# Side-chain changes in a minibinder against a Pseudomonas Fic protein

The surface covered by the binder, on the Pseudomonas protein Fic (filamentation induced by cAMP), was formed by several helices together with a short strand and neighbouring loops. Much of it was hydrophobic, with charged and polar residues along its margins. A 72-residue minibinder lay across it with two helices. All structures and binding effects described here came from computation, and none was measured.

Target sequence: MGLVQVLNPTAVFCNDRERYYTMLSVADTGTTEGLEAWCIYVLKGVKDEIAKVDRLTDYAYLKHSILTPAVTFARQREWITKTEEAVLNKSITDRIVKSADLASVLPDLSGSQRTYLIKKLVSQGMLLPINEGARQYTIGFSNNYLMRGVIKGLREQGFIPQPLENP

Starting binder sequence: DEDDSFDIAEEFFRIAIRAILELLQEIAIKLMGAKNKKERKKYEKLLWYAVIFLIVYLIRFHIFREREEEED

In the starting design, binder helix 1 ran from the target's V53, D54 and L56 towards its A11, C14 and P161. Helix 2 passed over target M147, I151 and F141 and continued to T57 and R95. Each mutant carried a single change and was compared with the current lead, initially the starting design.

## 1. H62→Q

Binding-wise, the H62→Q mutant was predicted to be impaired. In binder helix 2, H62 had hydrogen-bonded to the backbone of target L56, packed against target T57 and Y59, and used its own backbone to bond with target R95. The mutant could not be placed confidently on the target. Glutamine can also form hydrogen bonds, so the loss may reflect the flat ring, which offers packing and polar contact together.

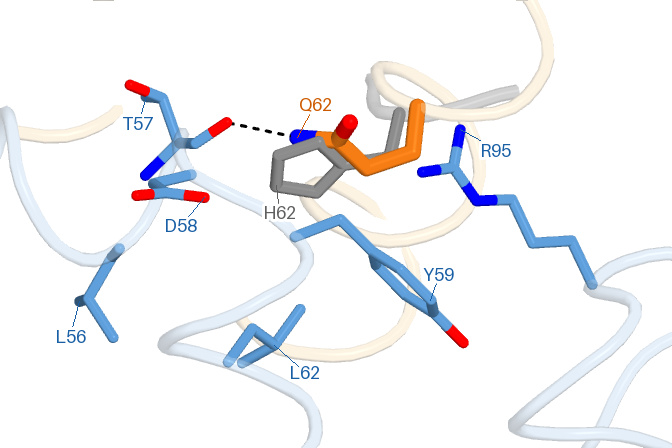
H62→Q is shown near target L56, T57, Y59 and R95, with the old side chain gray, the new one orange and the target's residues blue. Each close-up shows one of several predicted models, with close polar atoms joined by dashes; a bond that most other predictions lack is treated as absent in the text.

## 2. F61→N

F61→N, when placed in the current lead, appeared unfavorable to predicted binding. The ring of F61, in binder helix 2, had rested on target T57, and no reliable pose emerged with asparagine. A small polar amide probably could not replace the broad nonpolar surface that covered the threonine.

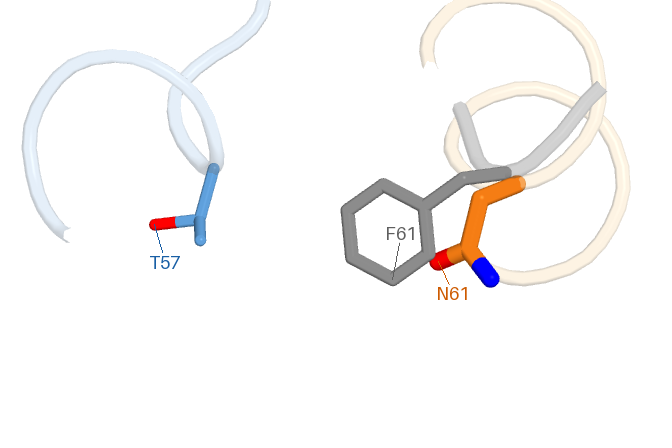
F61→N is shown beside target T57.

## 3. W48→E

Against the target, the W48→E mutant was computed to perform on par with the current lead. W48, in binder helix 2, had lain against target N144, M147 and I151. Glutamate kept only M147, and binder V51 lost its own contact with that methionine. That so much packing could be given up suggested that the large ring was dispensable here, although the change was not adopted.

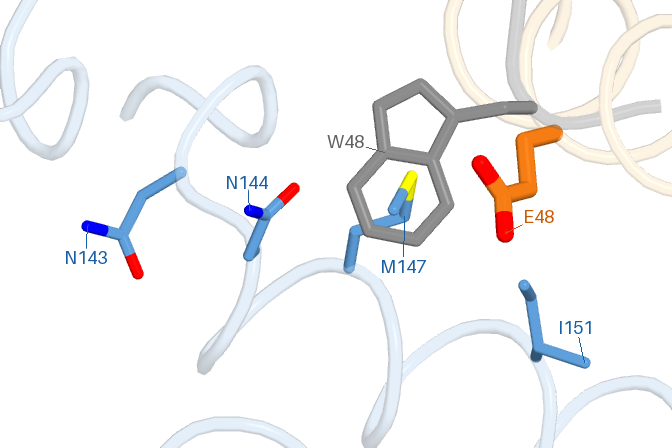
W48→E is shown with target N143, N144, M147 and I151.

## 4. V51→W

Predicted binding was severely impaired in the V51→W mutant. One helical turn from W48, binder V51 had sat against the hydrophobic target residues M147, I151 and L154. With tryptophan, the position of the binder became uncertain. The likeliest explanation was steric, with an indole far too large for a space that suited valine.

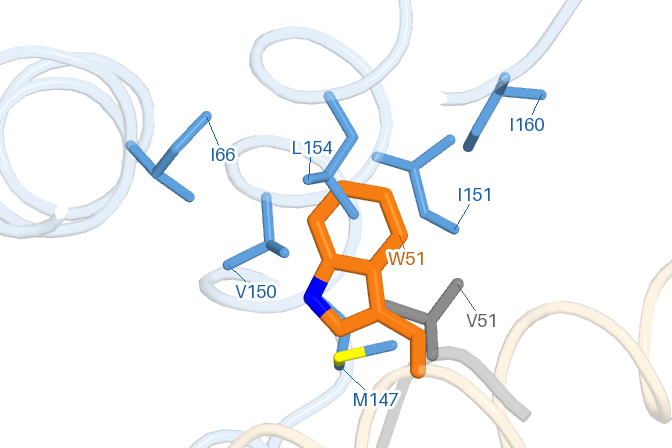
V51→W is shown near target M147, V150, I151 and L154, with the mutant laid onto the earlier design's pose.

## 5. R67→K

In the model, R67→K seemed inconsequential for binding. R67, towards the end of binder helix 2, had only grazed target I96, I130 and Q136, and lysine brushed I96 alone. Exchanging one long, positive side chain for another at the periphery presumably disturbed little. The current lead kept its arginine.

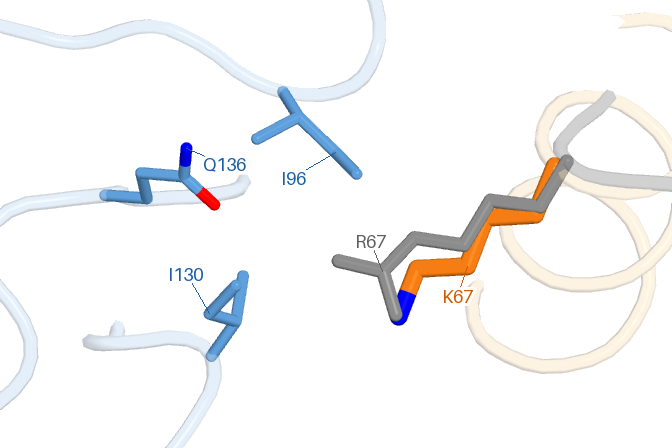
R67→K is shown with target I96, I130 and Q136.

## 6. F61→R

The F61→R mutant was predicted to perform far worse than the current lead. The packing of binder F61 on target T57 gave way to a complex with no dependable arrangement. Arginine is large, but also flexible and charged. Together with the asparagine result, this suggested that the position needed nonpolar surface as well as size.

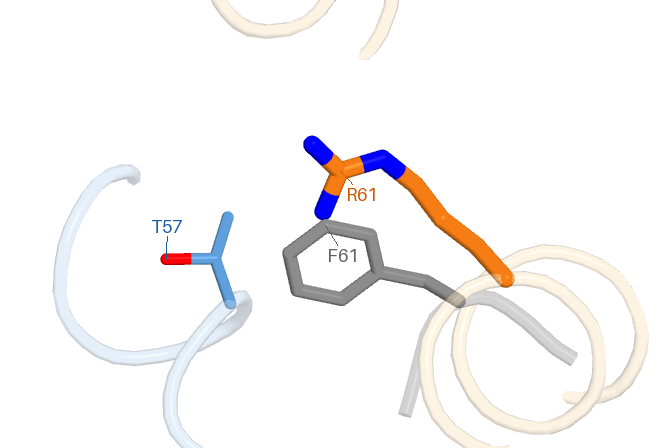
F61→R is shown beside target T57.

## 7. F61→P

For F61→P, modelled binding was greatly impaired. The change again removed the binder ring that covered target T57, and again no pose could be trusted. Proline also lacks the backbone amide hydrogen needed within a helix, so it may have distorted the segment carrying binder H62 and R65. None of these replacements for F61 was kept.

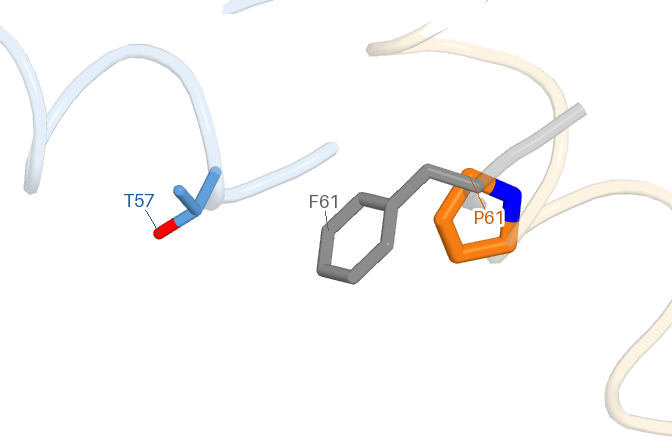
F61→P is shown beside target T57.

## 8. I59→L

Introducing I59→L appeared to make no difference to predicted binding. In binder helix 2, isoleucine had packed against target T138 and F141, whereas leucine met I139 and F141. The contact thus shifted along the target's strand while retaining the phenylalanine, consistent with a hydrophobic site tolerant of different branching. I59 was retained.

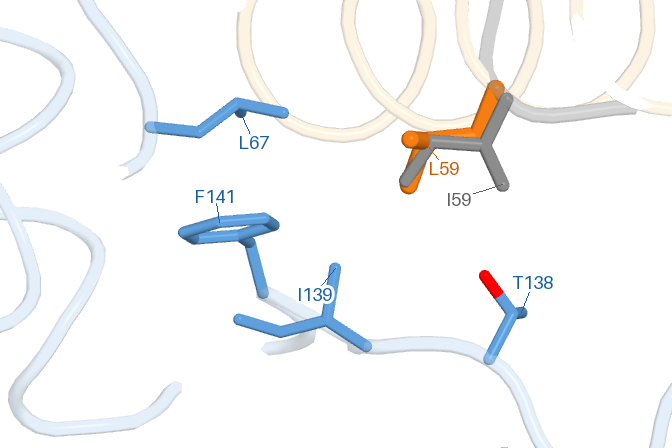
I59→L is shown with target L67, T138, I139 and F141.

## 9. Q25→E

Against the target, the Q25→E mutant was predicted to perform better than the current lead. Q25, in binder helix 1, had packed on target A11 and P161. Glutamate preserved this packing and added a salt bridge to target K52, while binder R14 gained contact with target V53.

The new charge also lay close to target E49, a potential source of repulsion. Attraction to the lysine apparently outweighed it, and the similar shapes of glutamine and glutamate allowed the charge to be added without sacrificing fit. This mutant became the current lead.

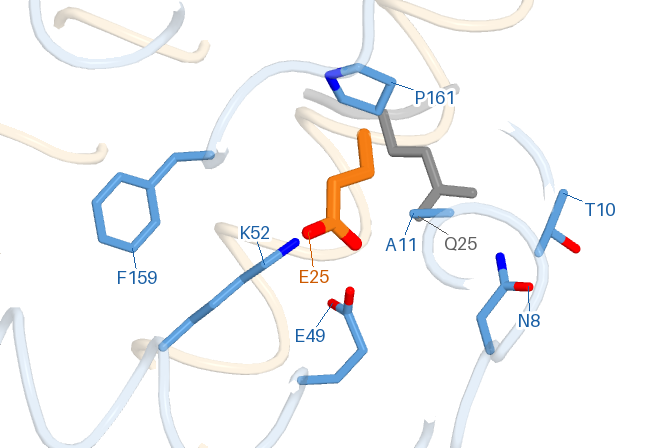
Q25→E is shown with target A11, E49, K52 and P161.

## 10. I59→K

The I59→K mutant showed a large impairment in computed binding. In the current lead, binder I59 rested on target F141, but the lysine mutant yielded no convincing placement. Since leucine had been tolerated, the probable cost was that of bringing a charged amine into a hydrophobic contact.

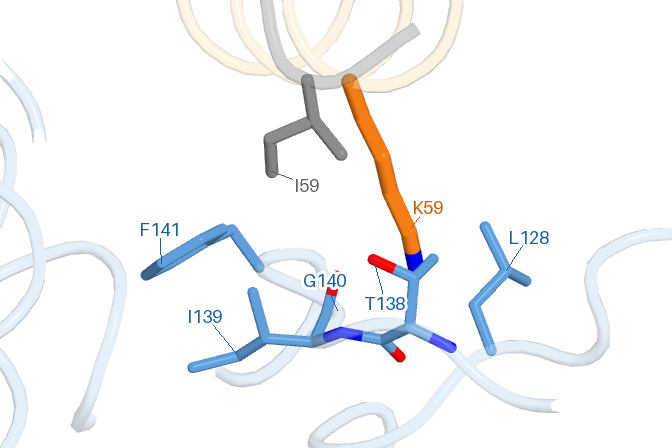
I59→K is shown near target T138, I139 and F141, with the mutant laid onto the earlier design's pose.

## 11. V51→I

V51→I, placed in the current lead, appeared strongly unfavorable to predicted binding. Isoleucine kept the valine's contacts with target M147 and I151 but exchanged L154 for I160. Elsewhere, binder L24 lost target I160, and binder M32 lost target P161.

A single extra methylene may therefore have been enough to alter how the binder sat against that target loop. As with tryptophan, the result pointed to a tight limit on size at binder position 51.

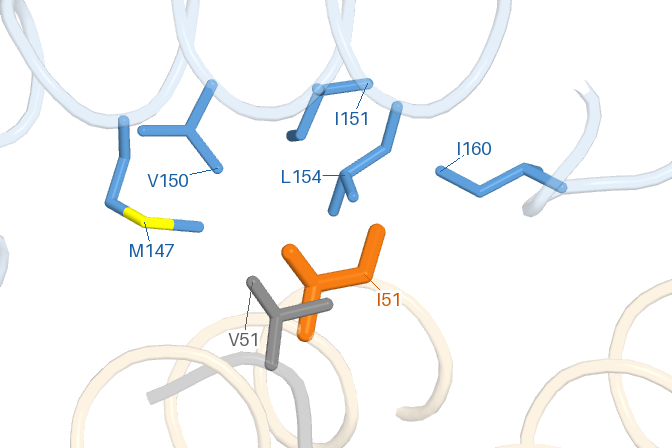
V51→I is shown with target M147, I151, L154 and I160.

## 12. L47→I

In the predictions, the L47→I mutant fared far worse than the current lead. L47, in binder helix 2, had made only marginal contact with target R155. Isoleucine made no consistent contact with the target, and binder M32 lost its packing on target P161. These modest differences did not explain so large an effect. Branching next to the backbone, which suits helices less well, may have contributed.

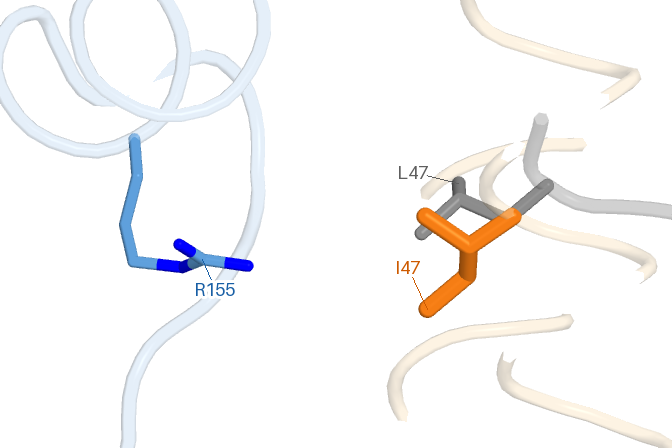
L47→I is shown beside target R155.

## 13. I55→Y

Binding-wise, I55→Y was predicted to leave the design heavily impaired. I55, in the middle of binder helix 2, had packed against target F141 and V150, and the tyrosine mutant had no well-defined pose. A rigid ring tipped with a hydroxyl was probably too bulky, and perhaps too polar, for this hydrophobic site.

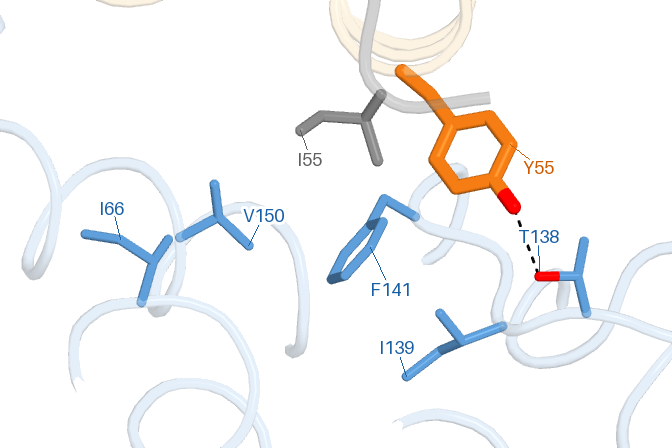
I55→Y is shown with target I66, F141 and V150.

## 14. I55→V

It seemed from the model that I55→V was unfavorable to binding. The shorter binder side chain still touched target F141 but no longer reached V150. Valine presumably left the site underfilled, so hydrophobic character alone was not sufficient. The current lead remained as it was.

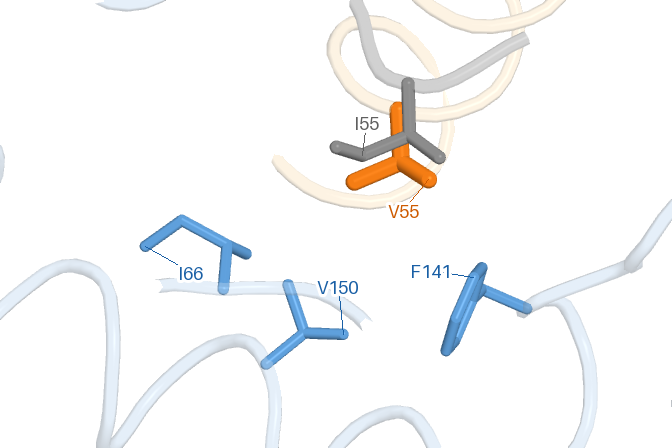
I55→V is shown with target I66, F141 and V150.

## 15. I55→M

Against the target, the I55→M mutant was computed to perform far better than the current lead. Methionine packed on target F141 and V150, as isoleucine had, and the differences appeared around it. Binder W48 gained a hydrogen bond to target N143, binder I52 met target S142, and binder L54 met target L154. Packing was lost between binder L24 and target I160, and between binder W48 and target N144.

A long, unbranched and flexible side chain may have filled the site while letting helix 2 settle more closely. This would fit both valine's insufficient reach and tyrosine's excessive bulk. The mutant, which also carried E25, became the current lead.

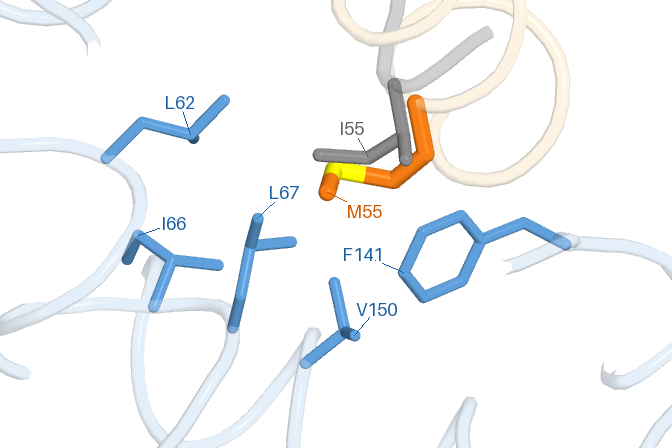
I55→M is shown with target L62, I66, L67, F141 and V150.

## 16. I59→M

Predicted binding was essentially unchanged in the I59→M mutant. Binder I59 now packed on target L67, I139 and F141, and methionine exchanged L67 for target Y59. Binder L24 regained target I160, but binder W48 lost its hydrogen bond to target N143 and binder L54 lost target L154. These shifts may have offset one another. Like leucine, methionine kept a nonpolar contact with F141, and it was likewise not adopted.

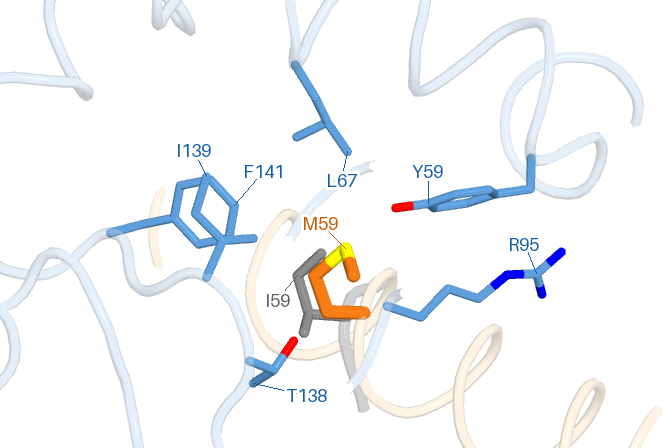
I59→M is shown with target Y59, L67, I139 and F141.

## 17. R65→K

When placed in the current lead, R65→K appeared inconsequential for modelled binding. R65, late in binder helix 2, had hydrogen-bonded to the backbone of target T57, whereas lysine formed no lasting contact. The bond evidently added little, perhaps because water can substitute for such partners at an interface edge. The arginine was kept.

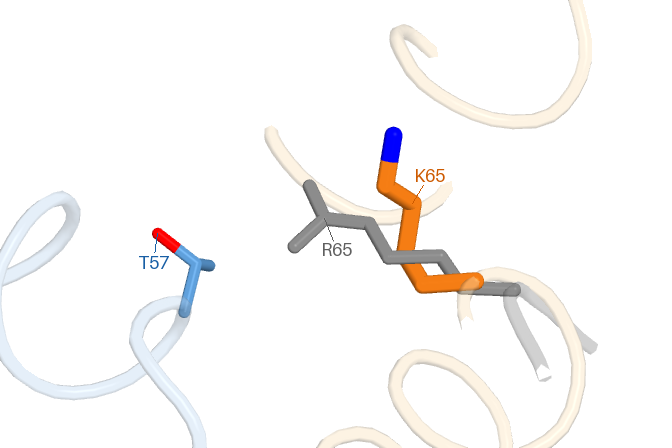
R65→K is shown beside target T57.

## The resulting design and the requirements of the target

The best design combined Q25→E and I55→M. It was predicted to bind far better than the starting design, and its interface was modelled with confidence.

Final binder sequence: DEDDSFDIAEEFFRIAIRAILELLEEIAIKLMGAKNKKERKKYEKLLWYAVIFLMVYLIRFHIFREREEEED

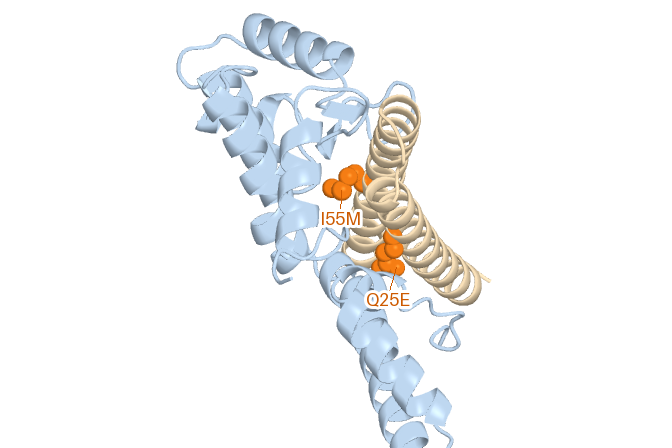
The whole final complex is shown with the target pale blue, the binder pale orange and the side chains changed from the start, E25 and M55, as orange spheres.

The predictions favored a closely fitted hydrophobic face on binder helix 2. Position 51 was best left as a small valine against target M147, I151 and L154. Position 55 favored flexible methionine against target F141 and V150, while position 59 accepted isoleucine, leucine or methionine beside F141. Binder F61 and H62, around target T57, and binder L47 were preferred to every replacement tried.

On helix 1, the predictions favored glutamate at position 25, within reach of target K52. Binder positions 48, 65 and 67 tolerated the changes tested. The features to avoid, by the same predictions, were added bulk at binder position 51, an aromatic ring or a shortened chain at 55, a positive charge at 59, and the loss of the rings at 61 and 62. Even conservative changes carried a large predicted cost when isoleucine was introduced at 47 or 51.